# Reading side-chain swaps in a minibinder against CsgC

A lone proline stands out among the serines, threonines and glutamines of this binding site on CsgC, a curli assembly protein from Pseudomonas. The site is mostly β-strand, and its partner here is an 84-residue minibinder.

Target sequence: MIDVSQLSLSIDAQRHGEAVLIRPQLQSPTPLTLQYRMTVRQSSASGTSSINQSGDLQSGAAGSLVTLSMPSGASCQVHLQVFQDDKLLKEADSDCE

Starting binder: NSNIEAEIDAKDFPGGGFAILGFKETIITIAPGKEDLIEKMVNAAKRFAEKLKKEFPNASIKQKIIIKDPKGRVEIIPITIKPQ

The two are predicted to dock like this:
Amino acid sequence: MIDVSQLSLSIDAQRHGEAVLIRPQLQSPTPLTLQYRMTVRQSSASGTSSINQSGDLQSGAAGSLVTLSMPSGASCQVHLQVFQDDKLLKEADSDCE
Amino acid sequence: NSNIEAEIDAKDFPGGGFAILGFKETIITIAPGKEDLIEKMVNAAKRFAEKLKKEFPNASIKQKIIIKDPKGRVEIIPITIKPQ
């Protein structure tokens, strides 16, 4: 059974010029796959964007990449949740900085 | 496919992003006075979809880009790629 205290959930956000590359990451001592939801919200002078990603996230594997334009003055917030059988197990946040 | 990275020109798609795998919904709301960006963003989304299909034909991708303006105009760009 899953011991939530042994899960490590994180968001990798790397700046590359005017973009940020965002990737969900799951680590576990026992290999497992969980459902995830990731929401990325950005605001800038041009408007707002909201990216909602879901799928399966395998421990130890690279997650799906989100590439987000980050013009000067833009804000960025990421929220990541992982689930087993529709039950929230763990969540993480990042401000893309 | 989980290692697939795509480069986006930031000036062509301000405030937007794309995801490579899984189901995704991207909602972009254009600020008042920026309505001229809508056509540019729609064209950028279509070019991105074509780039994904050419560069990653074995990826499993299902996405939807929704672009809204302050007056309620909605453009929807579906992107579906299935492994062969």

However plausible they look, all structures and binding effects here are computed predictions, not measurements.

In the starting model, the binder's second strand pairs backbone to backbone with the target strand running from Thr48 to Ser54. Each design makes one or more swaps in the incumbent, the best binder so far, and is compared with it.

## 1. Design A19K

Ala19, in the binder's first strand, rests against target Gln53. What A19K does to predicted binding is leave it about as it is, so the start remains the incumbent.

The lysine lies against target Thr67 and pairs with its backbone, but the binder shifts and its Phe23 loses a backbone bond to target Ser54. Gain and loss may cancel.

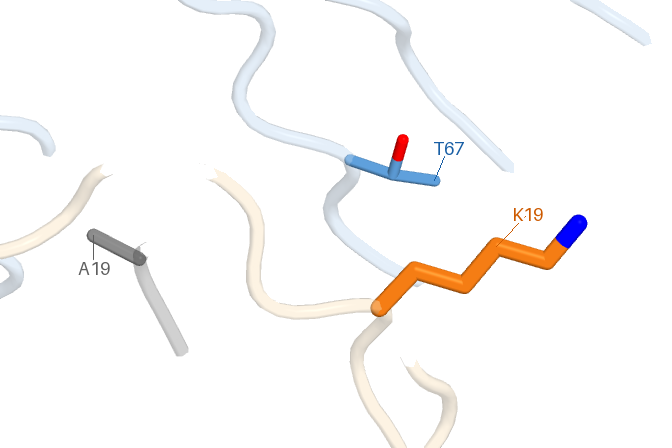
A19K beside target Thr67, with the old binder laid onto the new pose, the old side chain gray, the new one orange and target residues blue. In every panel, a dashed line is a polar contact in that particular model; some don't hold up in repeat predictions, and the text doesn't count them.

## 2. Design A31P

Binder Ala31, in a loop, touches target Ser46 and shares a backbone hydrogen bond with it. Introduced into the incumbent, A31P produces a predicted loss in binding and is dropped.

No reliable pose emerges. Proline lacks an amide hydrogen and restricts the backbone, either of which could disturb that bond.

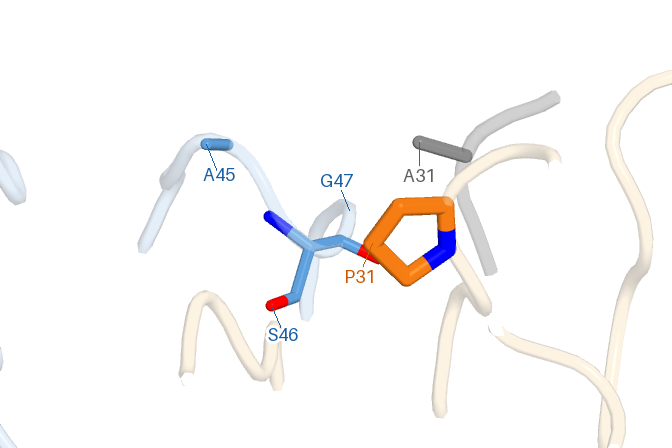
A31P laid onto the earlier pose, near target Ala45, Ser46 and Gly47.

## 3. Design G15F

Gly15, in a binder loop, hydrogen-bonds through its backbone to target Ser49. If G15F were made, binding would probably be improved, and this design becomes the incumbent.

The phenylalanine lies against target Ser46, Gly47, Thr48, Ser49 and Pro71. The backbones of binder Gly16 and Leu21 also gain bonds to target Gln42 and Gln53, respectively. A flat ring suits proline and exposed backbone, and likely covers surface that glycine leaves open.

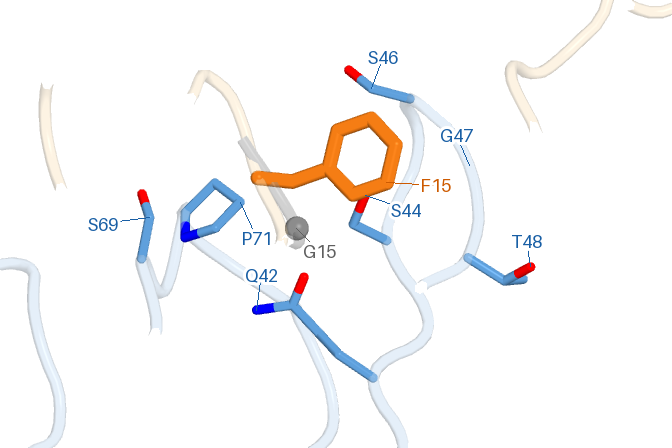
G15F among target residues including Ser46, Gly47, Thr48 and Pro71.

## 4. Design G17L+A19K

In the binder's first strand, Gly17 grazes target Ser49, Ile51, Thr67 and Leu68, while the binder's Ala19 meets target Gln53. The model says G17L+A19K weakens the interface, so the incumbent stays.

The leucine only brushes target Ile51 and Ser69, the lysine skims target Val66 and Thr67, and binder Leu21 loses a backbone bond to target Ser64. A19K was neutral in an earlier background, so crowding by leucine is a reasonable but unproven guess.

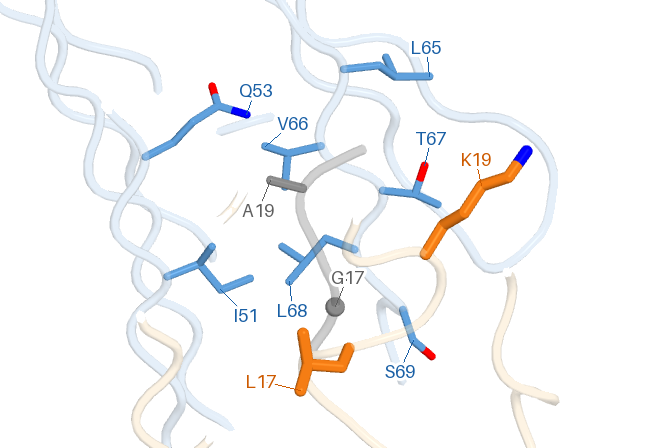
G17L+A19K with target Ile51, Gln53 and Leu65 through Ser69.

## 5. Design G16E+G17Y

Binder Gly16 makes backbone hydrogen bonds to target Gln42 and Ser69, and its neighbor Gly17 has only glancing contacts. What G16E+G17Y does to modelled binding is weaken it sharply, and the pair is discarded.

The binder cannot be placed with confidence. This stretch may need glycine's small size or flexibility, though neither swap can be blamed alone.

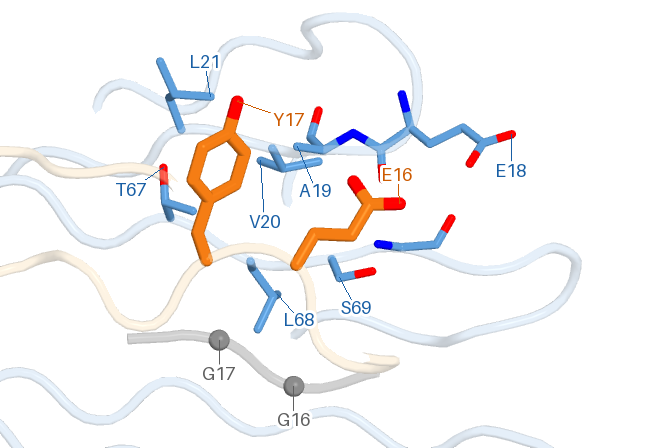
G16E+G17Y laid onto the earlier pose, near target Glu18 through Leu21 and Thr67 through Met70.

## 6. Design I28V

Ile28, in the binder's second strand, lightly touches target Thr48 and Ser49. Introduced into the incumbent, I28V produces no net change in predicted binding and is not kept.

Valine brushes the same residues. Both side chains are β-branched and suit a strand, so the missing carbon probably matters little.

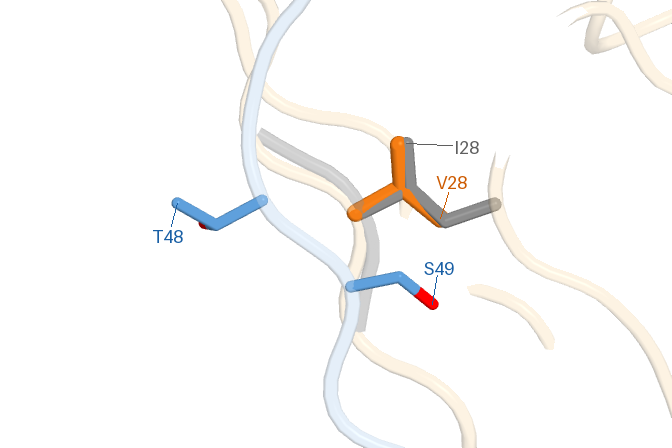
I28V opposite target Thr48 and Ser49.

## 7. Design F15D

Binder Phe15 covers target Ser46 through Ser49 and Pro71. If F15D were made, binding would probably be severely compromised, so phenylalanine stays.

The model finds no dependable arrangement for the complex. Aspartate presumably gives up the ring's packing while adding a charge that is costly to shield from water.

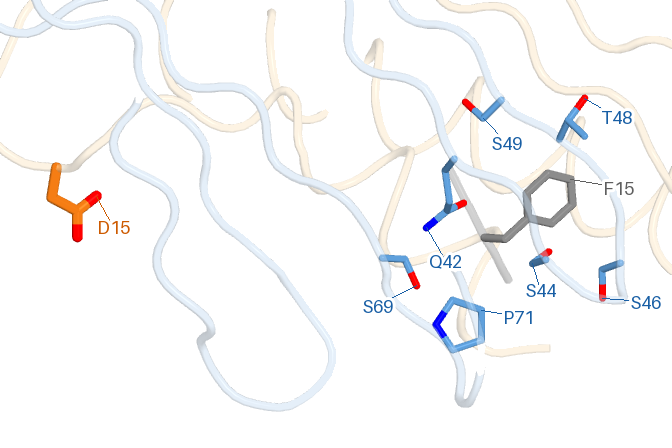
F15D laid onto the earlier pose, near target Ser46, Thr48, Ser49 and Pro71.

## 8. Design K24G

Lys24, in the binder's second strand, leans on target Ile51. The model says K24G strengthens the interface, and it joins G15F in the incumbent.

Glycine hardly reaches target Asn52 and Gln53, but binder Ile8 now settles against target Thr67. Removing a long, charged side chain may let the binder seat itself better.

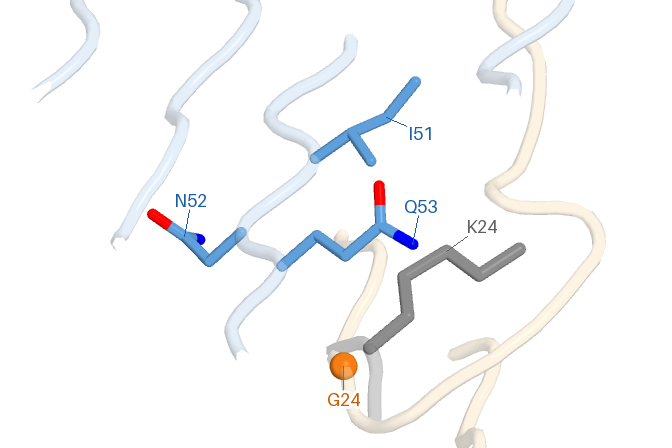
K24G beside target Ile51, Asn52 and Gln53.

## 9. Design G24N

Binder Gly24 makes only faint contact with target Asn52 and Gln53. What G24N does to computed binding is leave it much the same, and glycine is retained.

Asparagine touches and hydrogen-bonds to target Gln53, while binder Ala19 and Leu21 lose their hold on that residue. The trade looks even, suggesting that shedding lysine matters more than having glycine.

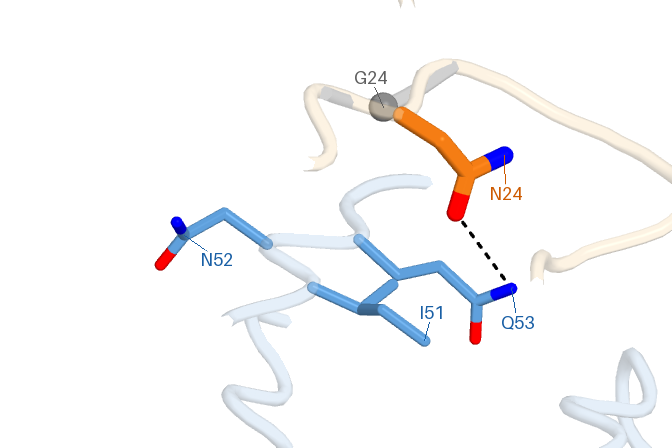
G24N beside target Ile51, Asn52 and Gln53.

## 10. Design A10L+F15P

The binder's loop residue Ala10 contacts target Ala19 and Ser69, with a backbone bond to the latter. Binder Phe15 covers target Ser46 through Thr48 and Pro71. Introduced into the incumbent, A10L+F15P produces a large predicted loss in binding and is rejected.

Leucine retains only target Ala19, and proline makes no lasting contact. The pose moves, and binder Phe13 and Gly16 lose their bonds to target Ser69. Losing the ring and stiffening the loop could explain this, but leucine may contribute.

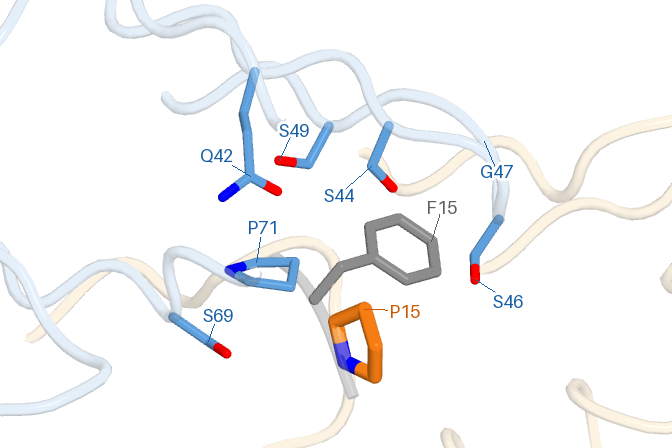
F15P with target residues including Ser46, Gly47, Ser69 and Pro71.

## 11. Design I8K+G16L

Binder Ile8 sits against target Thr67, and binder Gly16 bonds to target Gln42 and Ser69. If I8K+G16L were made, binding would probably be compromised, so neither swap is kept.

Lysine finds no stable partner, and leucine merely skims target Thr67 through Ser69, without glycine's bonds. Binder Phe15 also leaves target Pro71, and binder Lys34 leaves target Ser46. Lost nonpolar contact and a distorted loop may both count.

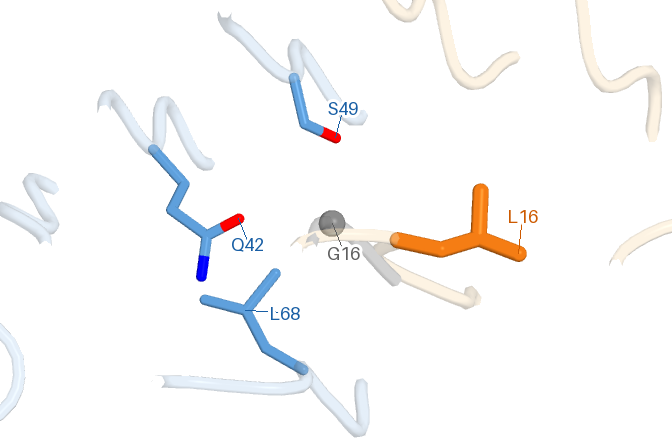
G16L near target Gln42, Ser49 and Leu68.

## 12. Design E25R

Glu25, in the binder's second strand, pairs with the backbone of target Asn52. The model says E25R greatly weakens the interface, and the incumbent stands.

There is no trustworthy pose to inspect. The swap reverses a charge, but a backbone contact does not explain why that should matter.

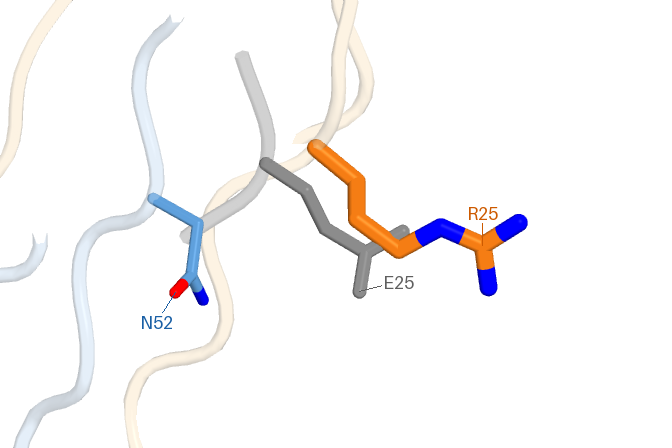
E25R laid onto the earlier pose, opposite target Asn52.

## 13. Design E25G

This swap removes the side chain of binder Glu25, the backbone partner of target Asn52. What E25G does to predicted binding is leave it essentially unchanged, and glutamate stays.

Glycine makes the same backbone bond. Apparently neither glutamate's side chain nor its negative charge is required.

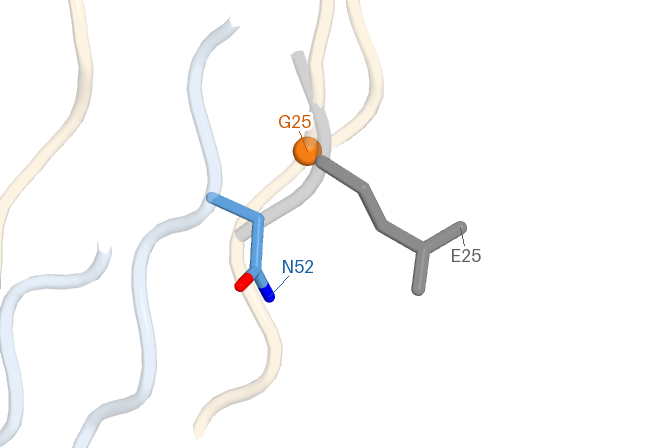
E25G opposite target Asn52.

## 14. Design I27V+L37D

Binder Ile27 pairs with the backbone of target Ser50, and Leu37, in the binder's first helix, grazes target Ser46. Introduced into the incumbent, I27V+L37D produces a steep loss in computed binding and is set aside.

The strand pairing slips: binder Val27 now bonds to target Asn52, and binder Glu25 to target Ser54. Binder Ile8 and Phe15 lose packing, which a new salt bridge from binder Glu5 to target Arg23 evidently does not offset. The aspartate makes no persistent target contact and may unsettle the helix, but the swaps' effects cannot be separated.

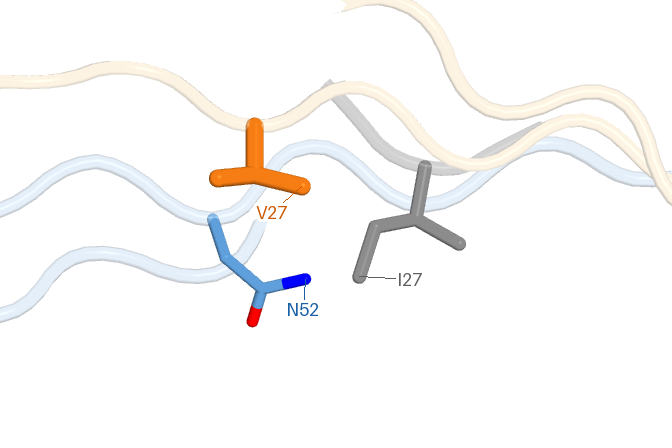
I27V beside target Asn52, with the old binder laid onto the new pose.

## 15. Design E25D

Here binder Glu25, paired with target Asn52, is shortened but keeps its charge. If E25D were made, binding would probably be badly compromised, so it is dropped.

No convincing pose results. Aspartate is a poor strand former, but so is the tolerated glycine, and arginine suits strands yet fares badly. The contacts leave this position unexplained.

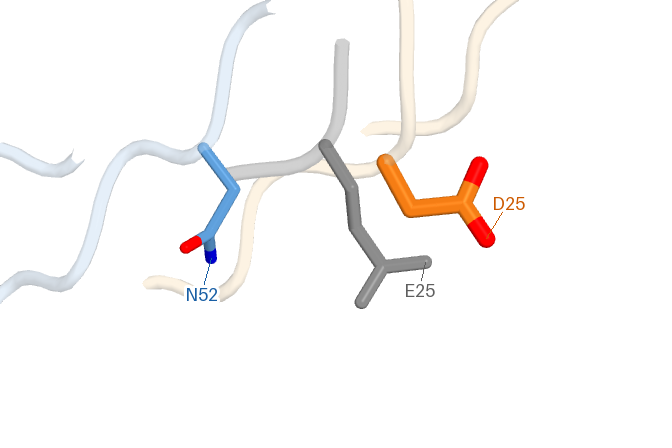
E25D laid onto the earlier pose, opposite target Asn52.

## 16. Design F15S

Binder Phe15 lies over target Ser46, Gly47, Thr48 and Pro71. The model says F15S weakens the interface, and the ring is retained.

Serine only grazes target Ser44, Ser46, Gly47 and Ser69. Binder Glu5 gains a salt bridge to target Arg23, while binder Leu21 loses its bond to target Ser64. Serine is probably too small to cover the patch, though easier to accommodate than charged aspartate.

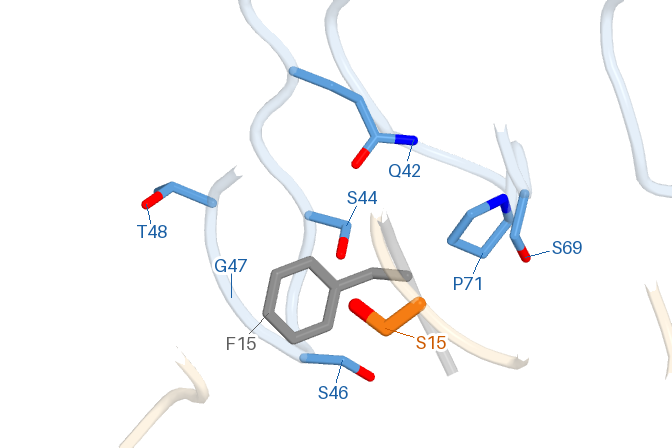
F15S with target residues including Ser44, Ser46, Gly47 and Pro71.

## 17. Design A10Y+F23D

Binder Ala10 touches target Ala19 and Ser69, and binder Phe23 pairs with the backbone of target Ser54. What A10Y+F23D does to predicted binding is strengthen it, and both swaps enter the incumbent.

Tyrosine rests against target Glu18, Ala19 and Ser69 and hydrogen-bonds to target Thr67. Alanine's backbone bond to target Ser69 goes, but binder Pro14 gains one. Aspartate preserves the strand pairing. Tyrosine's reach and hydroxyl offer a plausible explanation, although neither swap is tested alone.

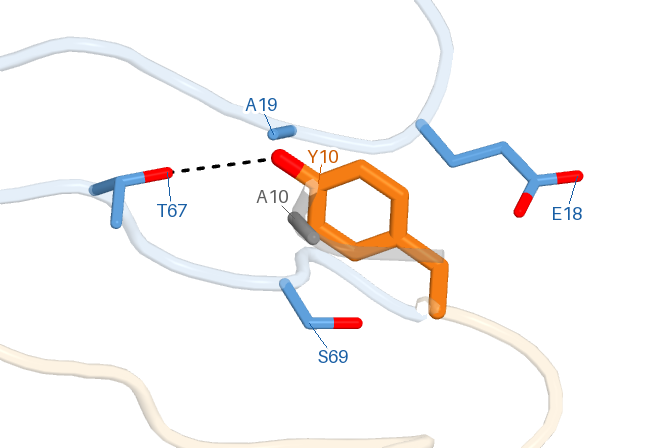
A10Y with target Glu18, Ala19, Thr67 and Ser69, the old binder laid onto the new pose.

## What CsgC wants from a binder

The best design overall is A10Y+G15F+F23D+K24G. It ranks far above the start in predicted binding, and its interface is modelled with confidence.

Final binder: NSNIEAEIDYKDFPFGGFAILGDGETIITIAPGKEDLIEKMVNAAKRFAEKLKKEFPNASIKQKIIIKDPKGRVEIIPITIKPQ

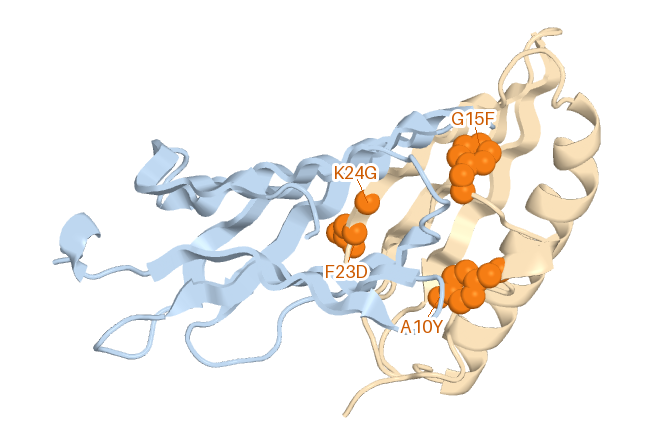
The whole final complex, with the target pale blue, the binder pale orange and side chains that differ from the start as orange spheres.

The predictions favor an interface built on backbone pairing. Binder residues 23, 25, 27, 29 and 31 pair with target Ser54, Asn52, Ser50, Thr48 and Ser46, respectively. Binder Gly16, Phe18 and Ile20 do the same with target Ser69, Thr67 and Leu65.

On that frame, they favor an aromatic ring at binder position 15, covering target Ser46 through Thr48 and Pro71. Binder position 24 does better with glycine or asparagine than with lysine, and tyrosine at 10 is favored together with aspartate at 23. The binder's nonpolar Ile8 and Ile20 rest on target Thr67, and its Thr26 on target Ile51.

The predictions argue against small polar residues at binder position 15, proline at 31, and arginine or aspartate at 25. On the weaker evidence of paired swaps, they also discourage bulk at binder Gly16 and Gly17, proline at 15, and charge in place of binder Ile8 or Leu37. A new contact is worth judging against what it displaces, especially the backbone bonds that hold the strands in register.